The target is a PilZ domain-containing protein from Methylocystaceae. The site of interest combines a helical stretch, rich in arginine, with neighbouring strands and loops.

Target sequence: MSTKMGELARHRALRNRFQAAHKFRIGAHVLCRIGVRAEKAPFRVTGLLPDGGSGFQYRVRGERDGVERVVTESSLEAAM

The starting binder, an 87-residue miniprotein: NSKEQKKRIEKVMKKLREILEEIAKEKGKPQKWVDFYYNKLKAVVKELPEDVSKKEIVDIVIDLLSLAMEEKDLKIVKKKLKELINE

The two are predicted to dock like this:
């Protein structure tokens, strides 16, 4: 029991460190504007990607259209 | 870290890099994709204490990757990396 509980606490701490640099986690609900004049649309983060030269990138899937896109962190805001 | 723990960590990380390079070759991902996951994990796991077993190291690596890696790639990593547990 204590070993299992210790493993879970260790995993939680490591997860926090692992994600610390990226603002959003896989599964996060986010809003992103597609195109200059479009309203922000809902997406779900499906992948964390490295800095492409303009900051961290993400693979996201549109909640409405199911289409995956690669976007920068600066183009995203949290939904809710 | 003990010298033995460092070897366990290095063994897992070496296998992981091999798997990531296989995926990158098969799916046309750039080398920076491999380096990103490898280096991000290495930074987190390099100081795990000696009471962390090989099995737990593999479990930790898979768990952390689930937070960043696409599910389809993660399934491949999980399958191949778990082979180390049965040695």
């Amino acid at each position: 029991m204590s070993t299992k509980m210790g493993e879970l606490a260790r995993h939680r701490a490591l997860r926090n460190r692992f994600q610390a640099a990226h603002k959003f986690r896989i599964g996060a609900h986010v809003l992103c504007r597609i195109g200059v004049r479009a309203e922000k649309a809902p997406f779900r983060v499906t992948g964390l990607l490295p800095d492409g030269g303009s900051g961290f990138q993400y693979r996201v899937r549109g909640e409405r259209d199911g289409v995956e896109r690669v976007v920068t962190e600066s183009s995203l805001e949290a939904a809710m | 870290n003990s010298k033995e723990q460092k070897k366990r960590i290095e063994k897992v990380m070496k296998k992981l890099r091999e798997i990531l390079e296989e995926i990158a070759k098969e799916k046309g991902k750039p080398q920076k994709w491999v380096d990103f996951y490898y280096n991000k994990l290495k930074a987190v796991v390099k100081e795990l204490p000696e009471d962390v077993s090989k099995k737990e190291i593999v479990d930790i690596v898979i768990d952390l990757l689930s937070l960043a890696m696409e599910e389809k790639d993660l399934k491949i990593v999980k399958k191949k990396l778990k082979e180390l547990i049965n040695e």

All structures and effects here come from computer predictions and may not match real binding. Each step mutates the template, the best binder so far, and is judged against it. Mutations are discarded unless stated otherwise.

## Step 1: positions 33 and 70

The binder receives aspartate in place of Trp33 and arginine in place of Glu70. Neither old residue has assignable contacts, since the starting binder has no reliable placement.

With both mutations, it is predicted to grip the target far better, and becomes the template. Asp33 rests on target Pro50, while Arg70 lies against target Arg59 and forms a salt bridge with target Glu68. The charge reversal may suit that acidic partner, though either mutation could contribute.

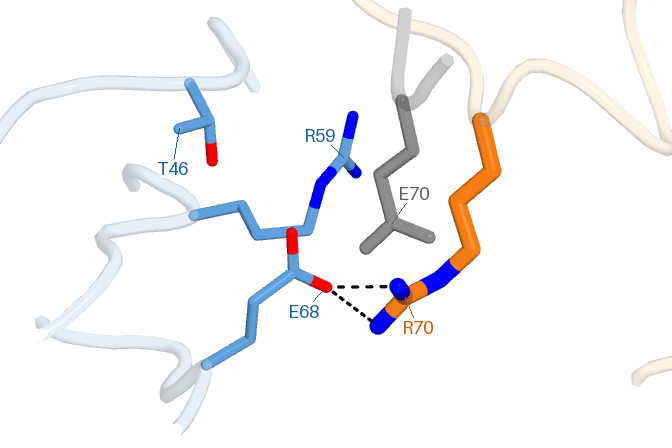
Arginine (orange) in place of Glu70 (gray), with target Thr46, Arg59 and Glu68 (blue). The close-ups each come from a single predicted structure, whose polar contacts are dashed; the text follows the consensus of the predictions, so the two can differ.

## Step 2: positions 33 and 63

Tyrosine goes in place of Asp33, which touches target Pro50, and glutamate in place of Asp63, which pairs with target Arg15.

Predicted affinity falls sharply. Glu63 keeps the salt bridge and adds a hydrogen bond to target His11, but Tyr33 finds no lasting partner. Binder Phe36 leaves target Phe56 and binder Tyr37 leaves target Pro50, suggesting that the second helix shifts.

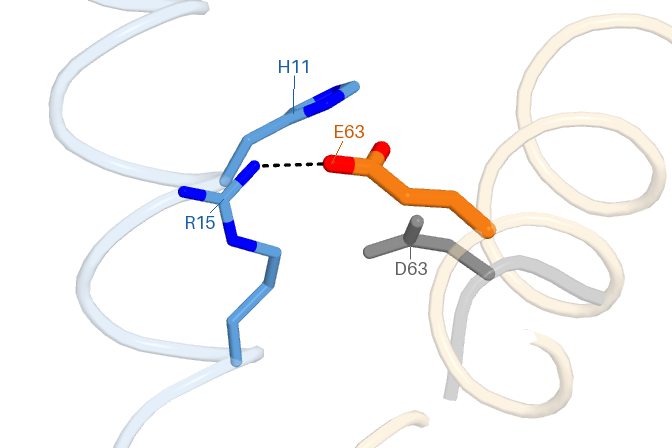
Glutamate in place of Asp63, with target His11 and Arg15.

## Step 3: positions 6, 41 and 43

This step puts glutamate in place of Lys6, isoleucine in place of Leu41 and serine in place of Ala43. Lys6 has no steady contact, Leu41 meets target Phe18, and Ala43 grazes target Arg17.

In the model, the trio helps binding, and all three enter the template. Glu6 makes no steady contact and Ile41 keeps Phe18. Ser43 gains a backbone hydrogen bond with Arg17, against which binder Val44 now packs. That closer fit may explain the shared gain.

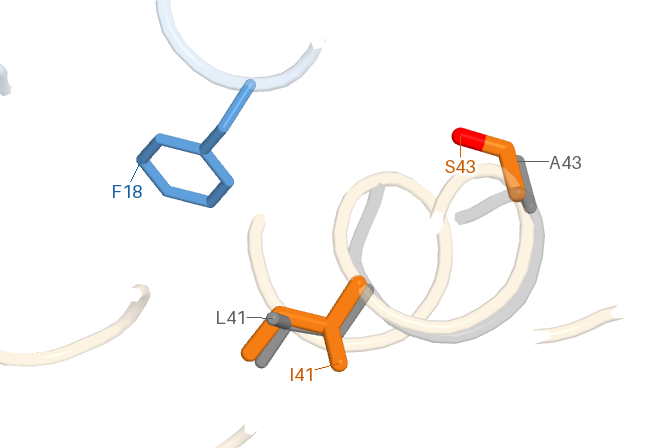
Isoleucine in place of Leu41 and serine in place of Ala43, with target Phe18.

## Step 4: positions 67 and 70

Tyrosine goes in place of Leu67, and threonine in place of Arg70. Leu67 nestles among target Arg15, Phe18, Gln19 and Ile26, with a backbone hydrogen bond to target Leu48. Arg70 lies along target Arg59.

Once these are introduced, the modelled interaction weakens greatly. Tyr67 retains those contacts and adds a hydrogen bond to Arg15, while Thr70 hardly reaches Arg59. Crowding by the ring or loss of arginine's reach could be responsible.

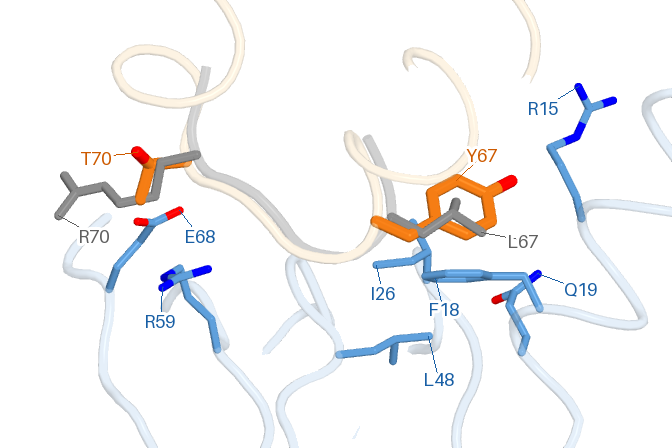
Tyrosine in place of Leu67 and threonine in place of Arg70, with target residues including Arg15, Phe18 and Arg59.

## Step 5: positions 36 and 68

Tryptophan goes in place of Phe36, which packs against target Pro50 and Phe56. Isoleucine goes in place of Ala68, which shares a backbone hydrogen bond with target Arg59.

Incorporating both is expected to reduce affinity greatly. Trp36 touches target His22, Leu49 and Pro50 but not Phe56, and Ile68 adds target Phe18 and Leu48. Binder Lys32, Asp33 and Val44 all lose contacts, so the extra bulk probably displaces the second helix.

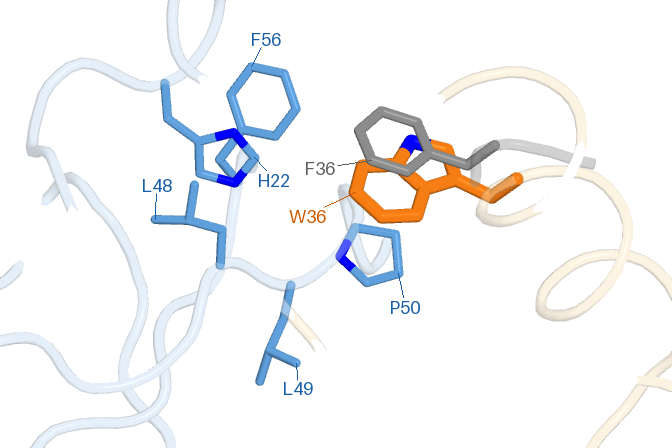
Tryptophan in place of Phe36, with target His22, Leu49, Pro50 and Phe56.

## Step 6: positions 48 and 56

Glutamate goes in place of Leu48, which brushes target Arg10 and Leu14, and lysine in place of Glu56. Glu56 pairs with target Arg10 and hydrogen-bonds to target His11, but sits against like-charged target Glu7.

This binder is predicted to grip worse. Glu48 forms a salt bridge with Arg10, and Lys56 forms one with Glu7. However, binder Ser43 loses target Arg17 and binder Ile60 loses His11, which may outweigh the new charge pairs.

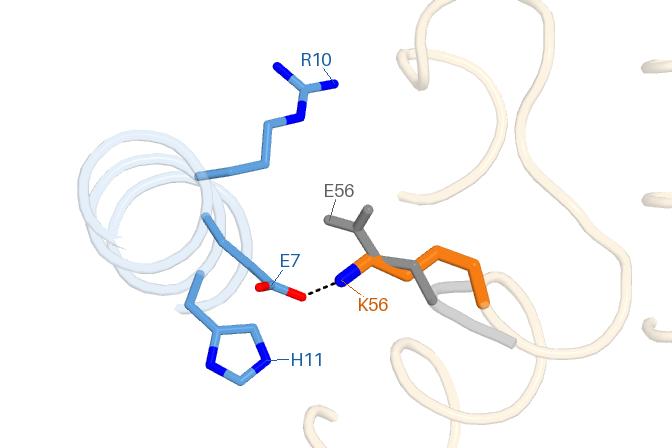
Lysine in place of Glu56, with target Glu7, Arg10 and His11.

## Step 7: position 26

Lysine goes in place of Glu26, a first-helix residue with no steady target contact.

Computed affinity stays about where it was. Lys26 also lacks a partner, which probably explains why its charge matters little.

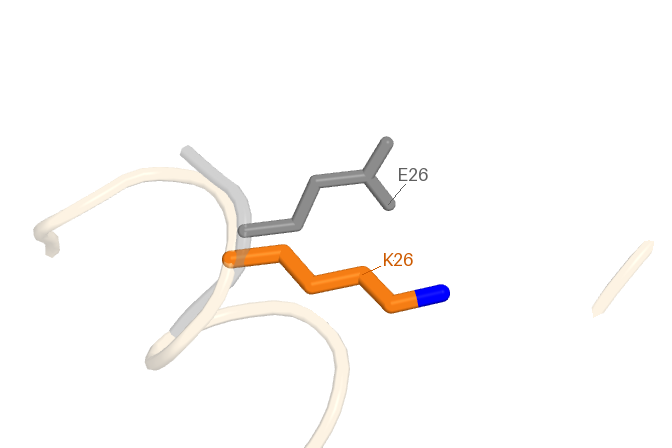
Lysine in place of Glu26, with no target residue near enough to draw.

## Step 8: positions 36, 56 and 67

The mutations are methionine in place of Phe36, lysine in place of Glu56 and isoleucine in place of Leu67. The old residues contact the target around Pro50, Arg10 and Phe18, respectively.

The set seems to hurt predicted binding badly, leaving no dependable placement. Altering two hydrophobic contacts together may be too much, but no single mutation can be blamed.

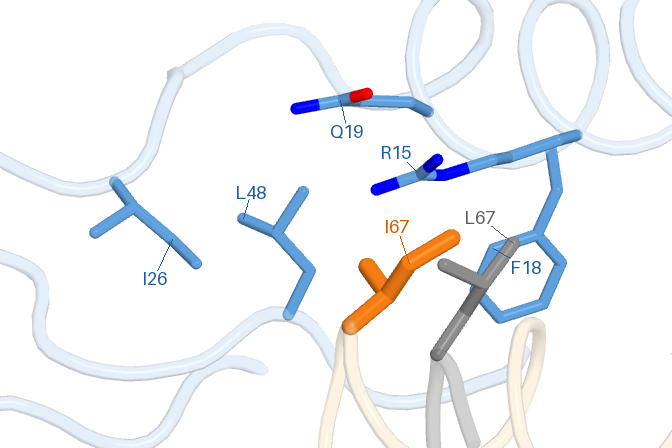
Isoleucine in place of Leu67, with target Arg15, Phe18, Gln19, Ile26 and Leu48.

## Step 9: positions 40 and 60

Alanine goes in place of Lys40, which lies on target Phe18, and leucine in place of Ile60, which packs against target His11 and Leu14.

Once both are introduced, the modelled interaction weakens severely and the binder's position becomes uncertain. Alanine offers less surface and leucine branches differently, so either could loosen the packing.

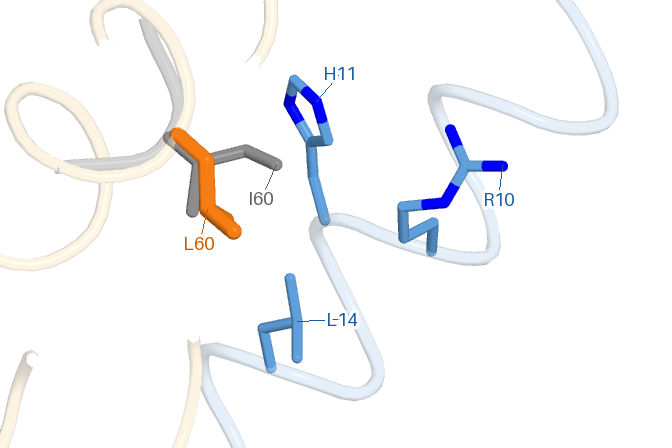
Leucine in place of Ile60, overlaid on the template's pose, with target Arg10, His11 and Leu14.

## Step 10: positions 36 and 56

Tyrosine goes in place of Phe36, beside target Pro50 and Phe56, and serine in place of Glu56, beside target Glu7, Arg10 and His11.

Incorporating them is expected to leave affinity roughly unchanged. Tyr36 preserves both ring contacts, while Ser56 only skims Glu7. Relief from repulsion by Glu7 may offset the lost salt bridge with Arg10.

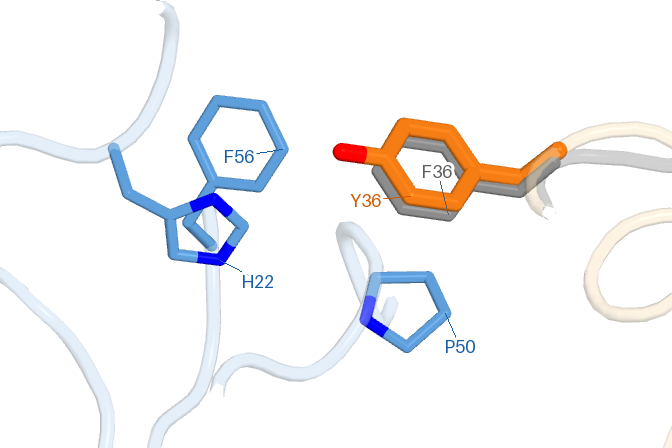
Tyrosine in place of Phe36, with target His22, Pro50 and Phe56.

## Step 11: position 40

Alanine goes in place of Lys40, the neighbour of target Phe18, this time alone.

The predicted grip is worse. Ala40 still touches Phe18, but presumably covers less of it. The setback is milder than in step 9, suggesting that Leu60 adds harm there.

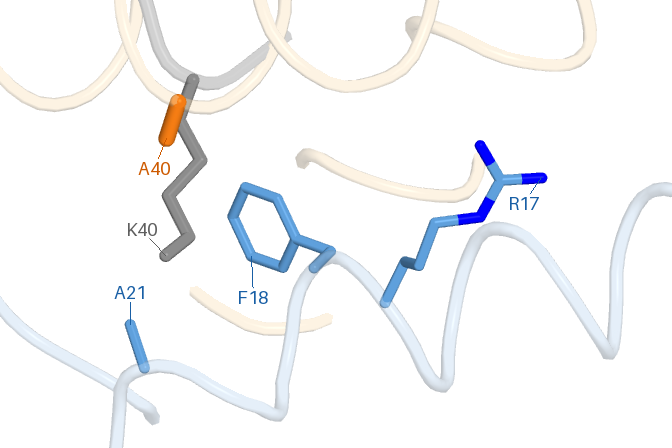
Alanine in place of Lys40, with target Arg17, Phe18 and Ala21.

## Step 12: positions 36 and 64

Glutamine goes in place of Phe36, which meets target Pro50 and Phe56, and asparagine in place of Leu64, which meets target Leu14, Arg15 and Phe18.

Predicted affinity drops steeply, and no convincing complex emerges. Polar amides are likely poor substitutes on these largely hydrophobic surfaces.

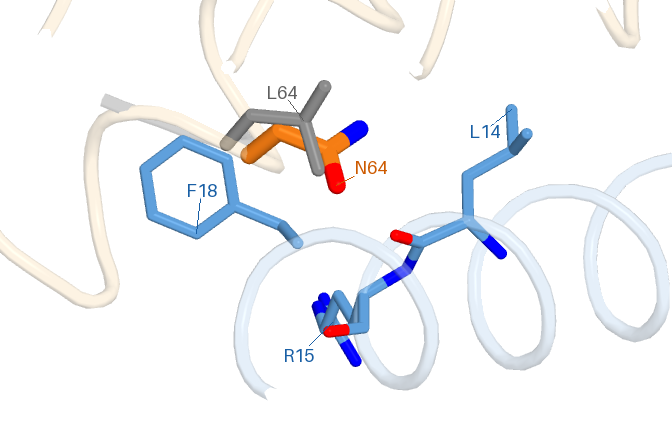
Asparagine in place of Leu64, overlaid on the template's pose, with target Leu14, Arg15 and Phe18.

## Step 13: position 33

Tryptophan returns in place of Asp33, which rests on target Pro50.

The reversal appears to hurt modelled binding. Trp33 only grazes target Leu49 and Pro50. Despite new contacts elsewhere, binder Phe36 and Tyr37 lose the same partners as in step 2, suggesting that a large ring at 33 unseats this helix.

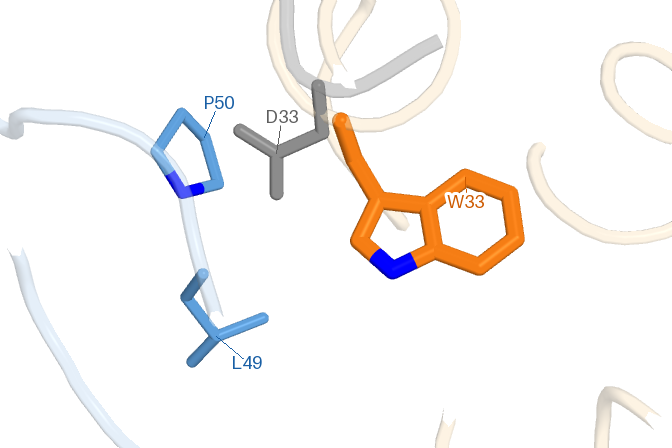
Tryptophan in place of Asp33, with the template overlaid on the new pose beside target Leu49 and Pro50.

## Step 14: positions 32 and 56

Glutamate goes in place of Lys32, which hydrogen-bonds to the backbone of target Asp51. Leucine goes in place of Glu56, next to target Glu7, Arg10 and His11.

Once these are introduced, the predicted interaction weakens. Glu32 has no stable partner and Leu56 only brushes its neighbours. Binder Glu47 gains a salt bridge with target Arg17 as binder Ser43 loses its bond there. The lost polar contacts plausibly dominate.

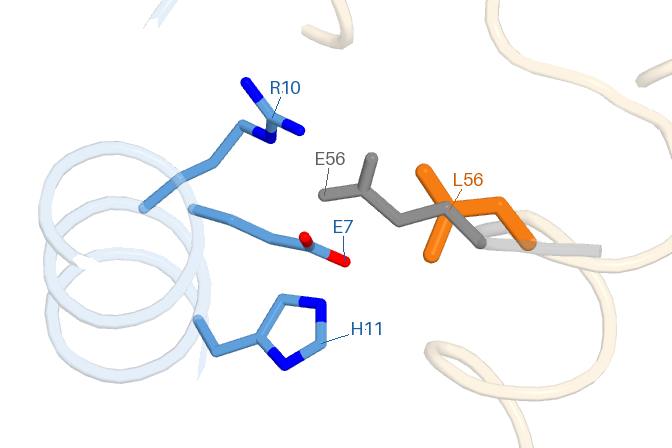
Leucine in place of Glu56, with target Glu7, Arg10 and His11.

## Step 15: positions 64 and 69

Isoleucine goes in place of Leu64, which packs against target Leu14, Arg15 and Phe18, and proline in place of Met69, a loop residue just touching target Arg59.

Incorporating both is expected to cut affinity heavily, and the placement becomes unreliable. Isoleucine may fit poorly, or proline may distort the loop leading to binder Arg70.

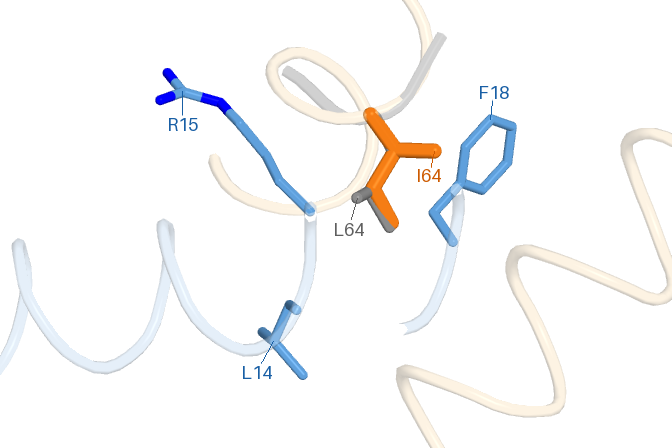
Isoleucine in place of Leu64, overlaid on the template's pose, with target Leu14, Arg15 and Phe18.

## Step 16: position 40

Arginine goes in place of Lys40, which lies on target Phe18.

This binder is predicted to grip better, and becomes the template. Arg40 keeps the packing and adds hydrogen bonds to the Phe18 backbone and target His22. Its longer reach and multiple donors probably explain the gain.

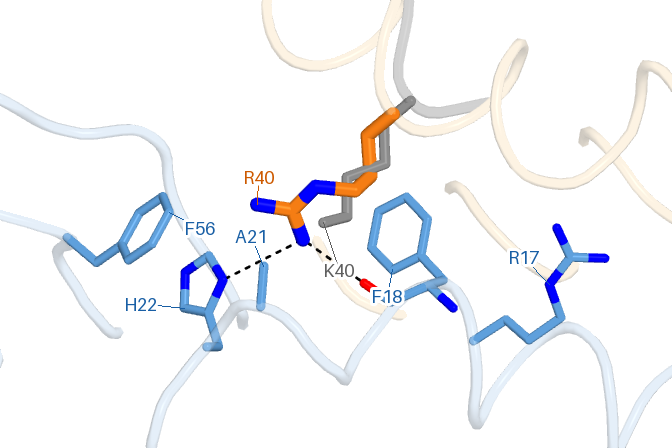
Arginine in place of Lys40, with target Arg17, Phe18, Ala21, His22 and Phe56.

## What the target wants

The best design combines the mutations from steps 1, 3 and 16, and its predicted binding far exceeds the starting binder's.

Final sequence: NSKEQEKRIEKVMKKLREILEEIAKEKGKPQKDVDFYYNRIKSVVKELPEDVSKKEIVDIVIDLLSLAMREKDLKIVKKKLKELINE

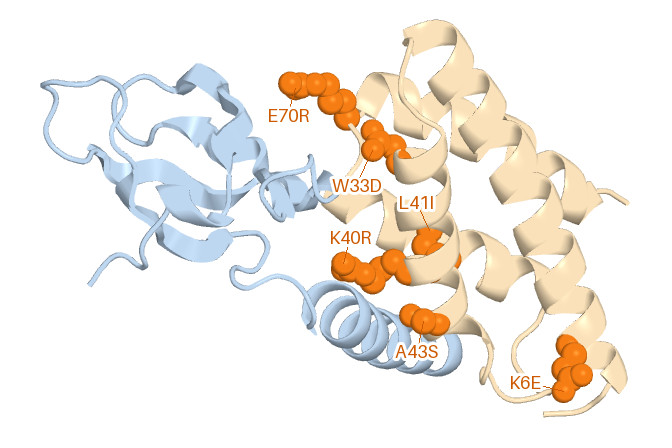
The final complex, with the target pale blue, the binder pale orange and mutated side chains as orange spheres.

The predictions favor hydrophobic packing on target Leu14 and Phe18 and their neighbours, supplied by binder Ile41, Val44, Ile60, Leu64 and Leu67. Near target Pro50 and Phe56, they favor phenylalanine or possibly tyrosine at binder position 36, and aspartate over a large ring at 33.

Around this core, they favor arginine at binder position 40, which both packs and donates hydrogen bonds. The best model also pairs binder Asp63 with target Arg15 and binder Arg70 with target Glu68, and bonds binder Lys32 to the target Asp51 backbone. Binder position 56 may tolerate serine, and the charge at 26 matters little.

The predictions argue against shortening the side chain at 40. They also discourage extra bulk at 36, 67 or 68, polar amides at 36 or 64, and leucine–isoleucine swaps at 60, 64 or 67, although these appear only alongside other mutations. A new salt bridge or hydrogen bond is no assurance of better predicted binding when existing contacts are lost.